The site addressed here on the motility quorum-sensing regulator MqsR, from Pseudomonadota, poses a mixed chemical problem. Nonpolar side chains lie among acidic and basic ones and stretches of exposed backbone, and an antibody Fv must accommodate them together. All structures and binding effects below are predictions and may be mistaken.

Target sequence: MEKRSAHYDLDDIKDVVARLGIRAFTRSSIDGGAEMGLASREMIAVVLGVERGMFYKSMTTYQDHKVWQDVYHVPTRAGPAYVKFTLRSSGSVVISFKRL

Starting Fv: VH: EVQLVQSGAEVKKPGESLKISCKGSGYNFLISEIGWVRQMPGKGLEWMGLIIPVVSFPEYSPSFQGQVTISADKSITTAYLQWSSLKASDTAMYYCARRSSSGDSFLGSWGQGTLVTVSS VL: DIVMTQTPLSSPVTLGQPASISCRSSQSLVGGNGYNFLSWLQQRPGQPPRLLIYEASNRASGVPDRFSGSGAGTDFTLKISRVEAEDVGVYYCMQRYNTQITFGGGTKVEIK

Computed backbone of the complex, before any changes:
Amino acid sequence: MEKRSAHYDLDDIKDVVARLGIRAFTRSSIDGGAEMGLASREMIAVVLGVERGMFYKSMTTYQDHKVWQDVYHVPTRAGPAYVKFTLRSSGSVVISFKRL
Amino acid sequence: EVQLVQSGAEVKKPGESLKISCKGSGYNFLISEIGWVRQMPGKGLEWMGLIIPVVSFPEYSPSFQGQVTISADKSITTAYLQWSSLKASDTAMYYCARRSSSGDSFLGSWGQGTLVTVSS
Amino acid sequence: DIVMTQTPLSSPVTLGQPASISCRSSQSLVGGNGYNFLSWLQQRPGQPPRLLIYEASNRASGVPDRFSGSGAGTDFTLKISRVEAEDVGVYYCMQRYNTQITFGGGTKVEIK
């Protein structure tokens, strides 16, 4: 499923990232940002600088139609990034971070 | 509710150092971008750079890289713009600005400005 | 750097008449979702800048509906449907498409 509005409050996502730092990122997200040449501090700064207007779409996973994932297209010093968020109790809220 | 209060006007001589401040209130200072904008007398706006206090490293416009230092003190919710050696060409109005409390409008809140005058 | 070009440099306007300000960017400001990363600022004499329009066409909080923004891609317009005395000042467009934020040169709106 897809929709044209963000499912999660961007400020809630940012609060988790500010509290947990790089621990708020999945391993695949960290690897994706590193492939772009971004350090962990830079990836955190990119997420904290995301704005509502950078929102692309929200979608559910193939395996779980109740779990929404918000996609943003985010400028970075290394070029535009595809950044995907979900709000979950495990604390990893940045679930994709890679070159667009 | 969001307020950005800047330090007062400065009159300096070339070669002196200066640190001006922008104290924020009414929002989450740690995670919000705060940027600096220069306006030379009778001229337009120039982007200088920004900092996100929790990240603690600034980003600079290429024109200002190495010319100024942007920093923040999280304990007093204050951002700084600093020169090690002022030039007469640094005479300008300096504004701090940040994203609005809604997070949907970049540069939605502005400080009142700090006039810096550098003359022999 | 994305270059922002404003025209006219000065717009003398009779009170109550419309004003129109153009902003052109050296490259497209469209994001992947179709939103334009273009804002308009107003600077009244002796005051700090104030956000008027964000995402090309959305009025910021407290901005009167006589202000409207339009355009997409590389060409944007700010319109004031009926200029009032309080609208005197300099208007700037600003791009935020990337981390190298740039402003237009400004357009002075004044009463003739």

Numbering is sequential along each chain and follows no antibody scheme. Antibody residues are marked heavy or light. Each variant is made from, and compared with, the working design, which is the best so far.

## Heavy S102A

Heavy Ser102, in CDR-H3, hydrogen-bonds through its backbone to target Arg52. If the binder undergoes S102A, its complex is predicted to form about as readily, and the edit is not kept. Alanine makes no stable contact, which suggests that the bond contributes little.

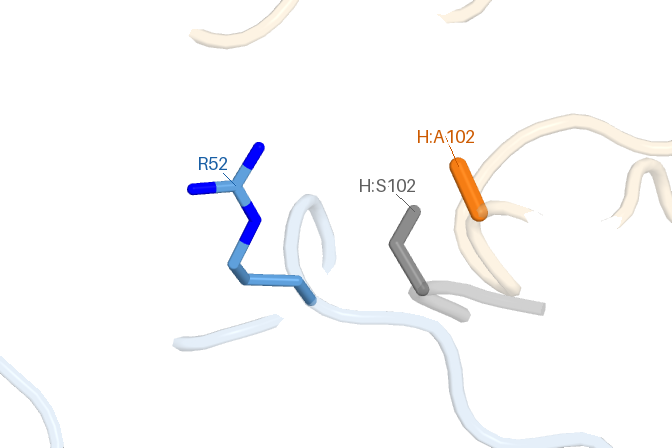
Heavy S102A is shown by target Arg52, with the old side chain gray, the new one orange and the target blue. Throughout, dashed lines are the polar contacts of just the one model drawn; the text follows the consensus of the predictions, so the two can differ.

## Light F37E

Light Phe37, in CDR-L1, rests against target Met54. As a result of F37E, predicted affinity decreases sharply, and phenylalanine stays. The variant cannot be placed reliably, but trading an aromatic ring for a carboxylate probably removes favorable nonpolar contact with the methionine.

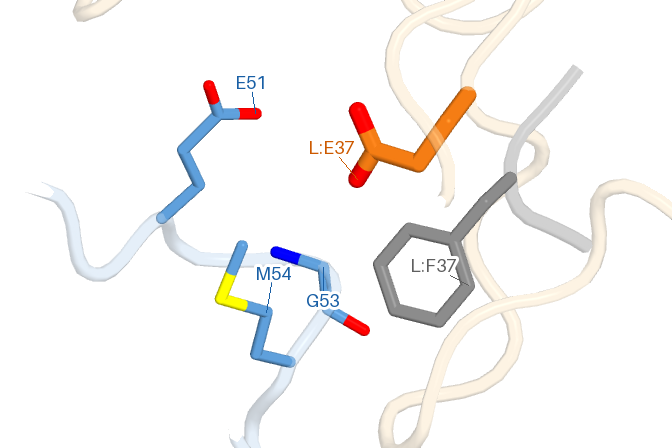
Light F37E is shown with target Glu51, Gly53 and Met54.

## Heavy V55Y

Heavy Val55, in CDR-H2, lies against Ala45 on a target helix. The V55Y variant is predicted to perform far worse than the working design and is dropped. Its binding geometry is uncertain, though a tyrosine ring may simply be too large for the space beside the helix.

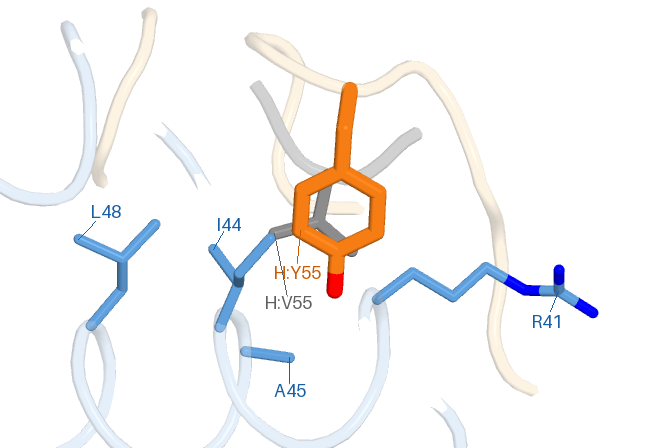
Heavy V55Y is shown with target Arg41, Ile44, Ala45 and Leu48.

## Light N33I

Light Asn33, in CDR-L1, hydrogen-bonds to the backbone of target Gly53 and Phe55 and contacts Tyr56. In the event of N33I, affinity is expected to decrease, so asparagine stays. No dependable pose emerges, but the likely cost is that an isoleucine side chain cannot form hydrogen bonds.

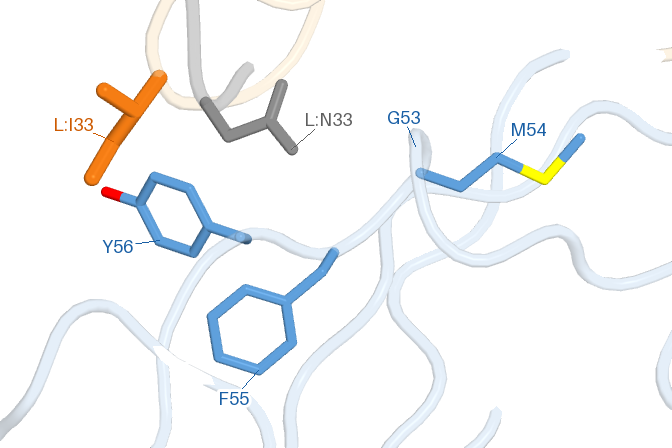
Light N33I is shown with target Gly53, Met54, Phe55 and Tyr56.

## Light N33F

Light N33F replaces the same backbone-bonding asparagine, next to target Tyr56, with an aromatic residue. With this edit, the complex is predicted to form less readily, and the working design stands. The pose is again unresolved. Any ring contact presumably fails to repay the loss of the amide's hydrogen bonds.

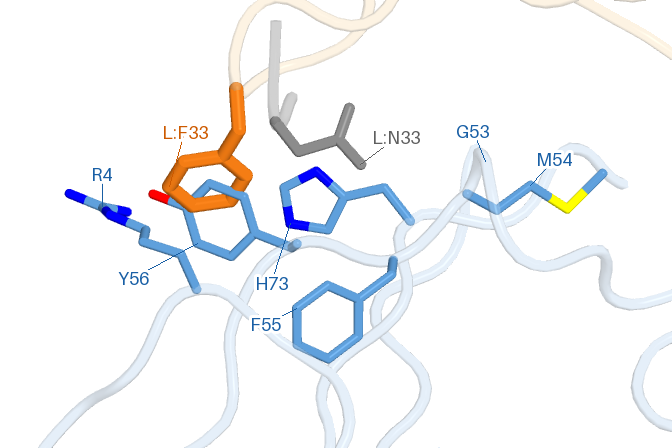
Light N33F is laid onto the earlier design's pose, with target residues including Gly53, Phe55 and Tyr56.

## Heavy V55A

Heavy V55A shortens the valine that meets target Ala45. As a result, predicted affinity holds, and valine is retained. Alanine has no persistent target contact. Taken with the tyrosine variant, this suggests that the position tolerates lost contact far better than added bulk.

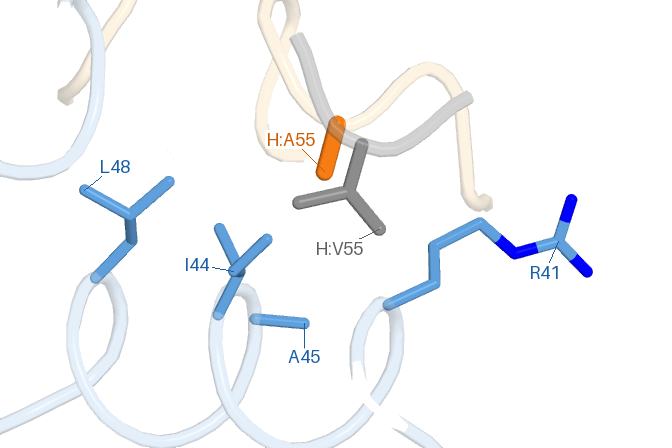
Heavy V55A is shown with target Arg41, Ile44, Ala45 and Leu48.

## Heavy E33Q

Heavy Glu33, in CDR-H1, only grazes target Gly49. The E33Q variant is predicted to perform far better than the working design and replaces it.

Glutamine lightly touches target Ala45, Leu48 and Gly49, and neighboring contacts shift. Heavy Ile31 exchanges target Leu48 for Asp11, heavy Val55 exchanges target Ala45 for Ile44, and heavy Val54 gains target Ala18. Heavy Arg99 no longer sits near the like charge of target Lys14. A carboxylate is costly to shield from water beside nonpolar groups and backbone carbonyls, so a neutral amide of similar size probably lets the heavy chain settle more favorably.

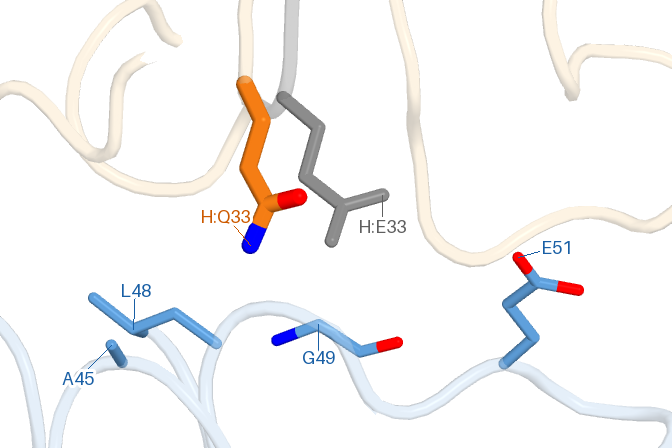
Heavy E33Q is shown with target Ala45, Leu48, Gly49 and Glu51.

## Light G32S

Light Gly32, in CDR-L1, makes marginal contact with target Tyr56 and His73. With G32S, affinity is expected to increase, and the edit is carried forward. Serine hydrogen-bonds to target His73, while light Asn33 loses packing against target Phe55. The gain may come from the new bond, or simply from a small side chain that fills space and restrains the loop.

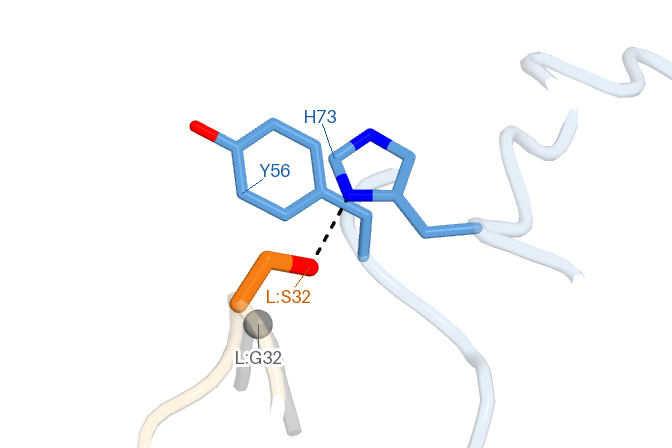
Light G32S is shown with target Tyr56 and His73.

## Heavy I52Y

Heavy Ile52, in CDR-H2, sits against target Ala45 and Leu48. If the binder undergoes I52Y, its complex is predicted to form more readily, and the edit joins the working design. Tyrosine keeps both partners and plausibly covers this nonpolar patch more fully. The improvement comes even though heavy Glu59 now lies near target Glu42, which is also negative.

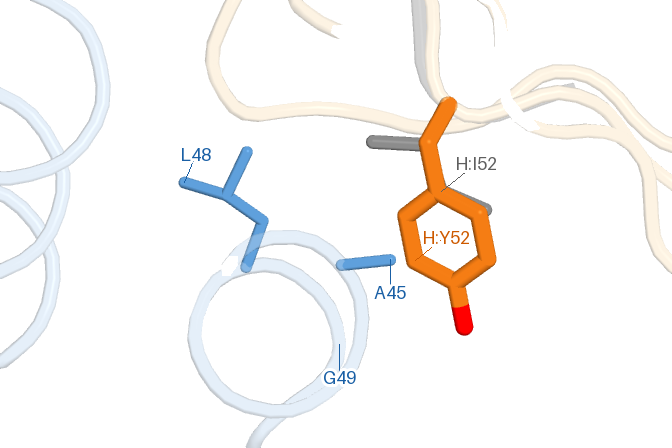
Heavy I52Y is shown with target Ala45, Leu48 and Gly49.

## Light N33Q

Light Asn33 still bonds to the backbone of target Gly53 and Phe55. After N33Q, predicted affinity holds, and the edit is not adopted. Glutamine bonds to the backbone of target Phe55 and Tyr56 and lies against both. Unlike isoleucine and phenylalanine, it preserves an amide, which appears to be the feature that matters.

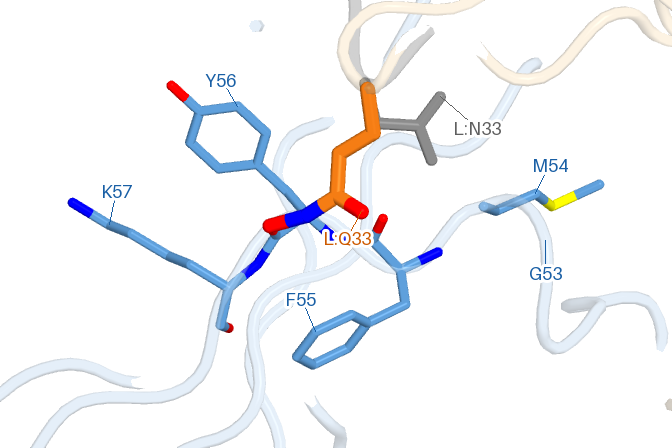
Light N33Q is shown with target Gly53, Met54, Phe55, Tyr56 and Lys57.

## Light S32A

Light Ser32 hydrogen-bonds to target His73. The S32A variant is predicted to perform on par with the working design, which keeps serine. Alanine loses the bond and rests against target Tyr56 instead. The hydroxyl therefore seems dispensable, and the advantage over glycine may lie in having a small side chain at all.

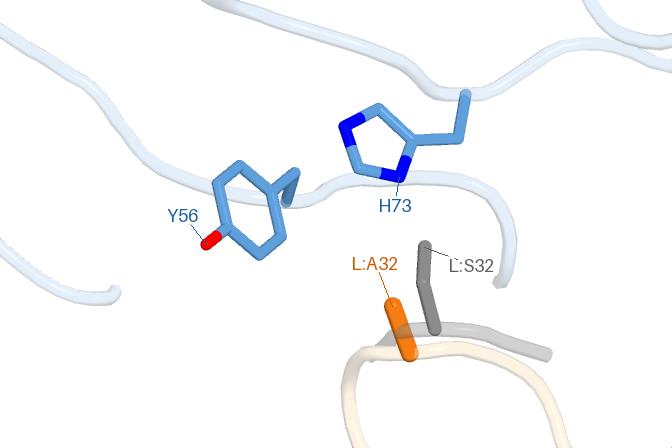
Light S32A is shown with target Tyr56 and His73.

## Light Y35R

Light Tyr35, in CDR-L1, covers target Gly53. In the event of Y35R, affinity is expected to stay put, and tyrosine remains. Arginine meets the same glycine. Light Phe37 loses contact with target Met54, while heavy Glu59 is no longer near target Glu42, so a loss and a relief may offset each other.

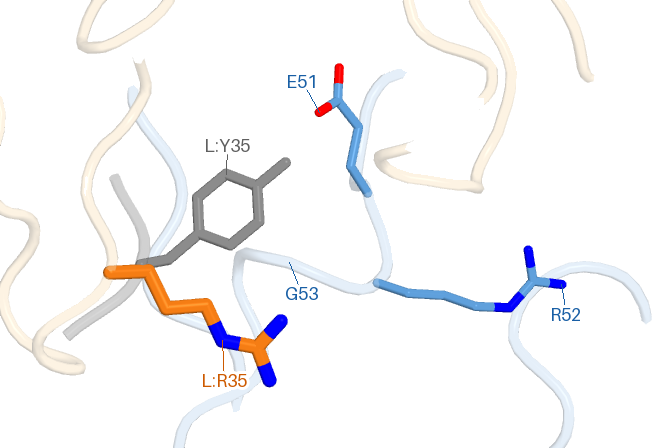
Light Y35R is shown with target Glu51, Arg52 and Gly53.

## Light T99H

Light Thr99, in CDR-L3, contacts Pro75 and Thr76 on a target strand. If the binder undergoes T99H, its complex is predicted to form as readily, and threonine stays. Histidine meets target Thr76 and Arg77, apparently exchanging one contact for another of similar value.

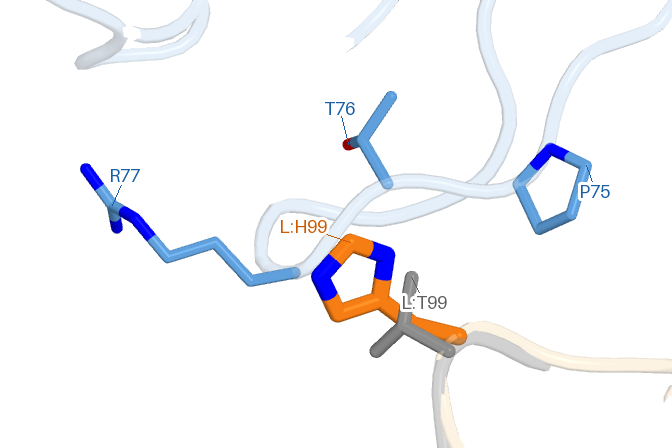
Light T99H is shown with target Pro75, Thr76 and Arg77.

## Heavy L30V

Heavy Leu30, in CDR-H1, just brushes target Ala18 and Leu48. Following L30V, computed affinity holds, and the working design is unchanged. Valine makes the same faint contacts, so the position probably bears little of the interface.

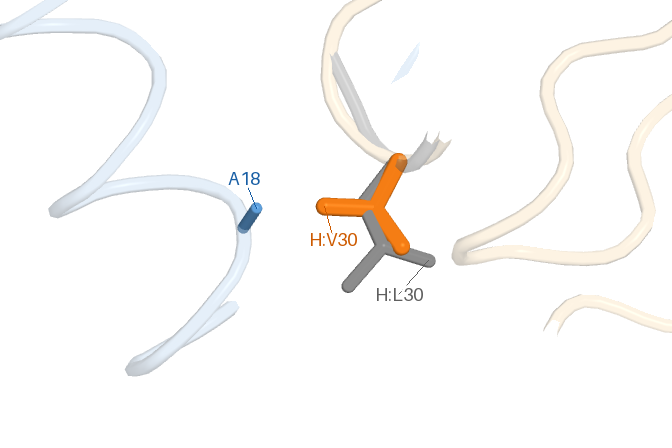
Heavy L30V is shown with target Ala18.

## Heavy G103P

Heavy Gly103, in CDR-H3, has no consistent contact with the target. The G103P variant is predicted to match the working design and is set aside. Proline reaches target Arg52, but the contacts do not explain why this brings no gain.

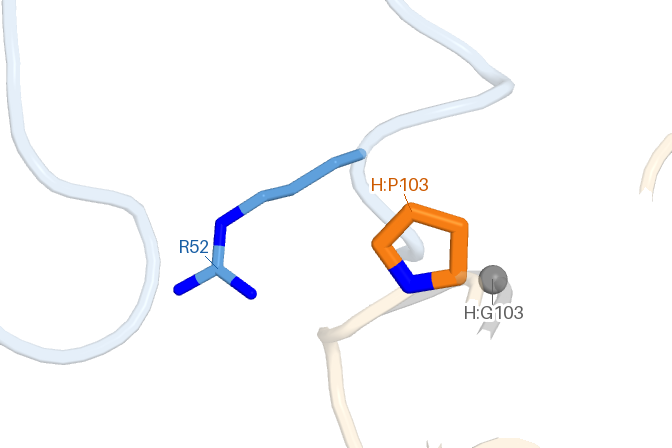
Heavy G103P is shown with target Arg52.

## Heavy F106Y

Heavy Phe106, in CDR-H3, lies against target Glu51. With F106Y, affinity is expected to remain about the same, and phenylalanine is kept. Tyrosine preserves the contact, suggesting that the shared ring supplies it and the hydroxyl adds little.

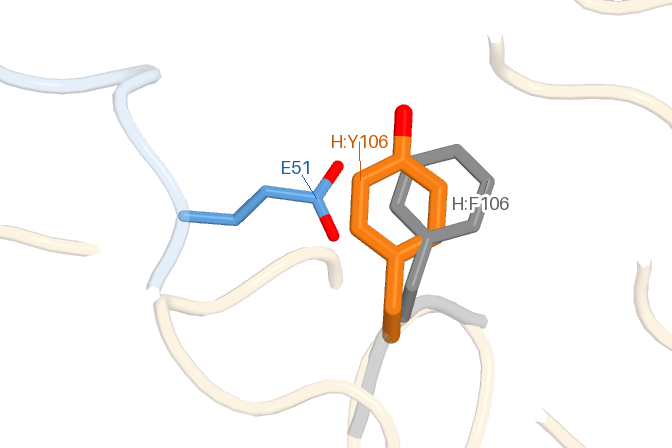
Heavy F106Y is shown with target Glu51.

## The best design

The best design carries heavy E33Q, light G32S and heavy I52Y, and its predicted binding is far better than that of the starting Fv.

Final Fv: VH: EVQLVQSGAEVKKPGESLKISCKGSGYNFLISQIGWVRQMPGKGLEWMGLIYPVVSFPEYSPSFQGQVTISADKSITTAYLQWSSLKASDTAMYYCARRSSSGDSFLGSWGQGTLVTVSS VL: DIVMTQTPLSSPVTLGQPASISCRSSQSLVGSNGYNFLSWLQQRPGQPPRLLIYEASNRASGVPDRFSGSGAGTDFTLKISRVEAEDVGVYYCMQRYNTQITFGGGTKVEIK

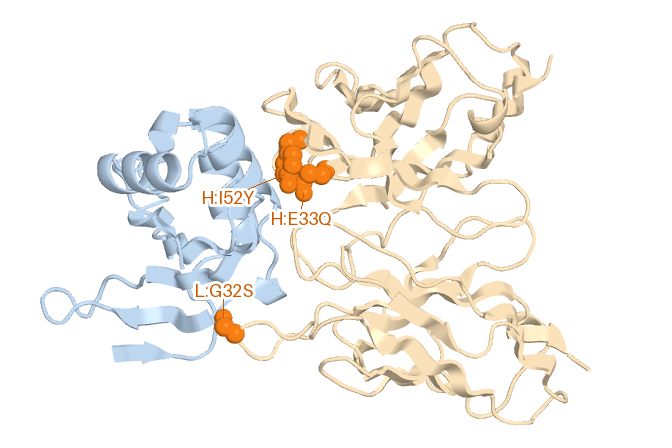
The whole final complex is shown with the target pale blue, the binder pale orange and the side chains that differ from the start as orange spheres.

## What the predictions favor

Around target Ala45, Leu48 and Gly49, the predictions favor uncharged side chains. The largest gain comes from glutamine in place of glutamate at heavy 33, which in the final model hydrogen-bonds to the backbone of target Leu48. Tyrosine is preferred to isoleucine at heavy 52, whereas heavy 55 suits a small residue such as valine or alanine.

Along target Gly53 to Tyr56, they favor an amide at light 33 to bond with the backbone, phenylalanine at light 37 against target Met54, and serine or alanine at light 32. The modelled interface also includes salt bridges from heavy Arg99 and light Arg96 to target Glu51, hydrogen bonds from heavy Ser101 to target Asp11 and Lys14, and heavy Phe57 against target Arg41, Glu42 and Ala45, although no variant tests these.

The edits tried at heavy 30, 102, 103 and 106 and at light 35 and 99 make little predicted difference. The choices to avoid are glutamate at heavy 33 or light 37, a bulky ring at heavy 55, and a nonpolar side chain at light 33.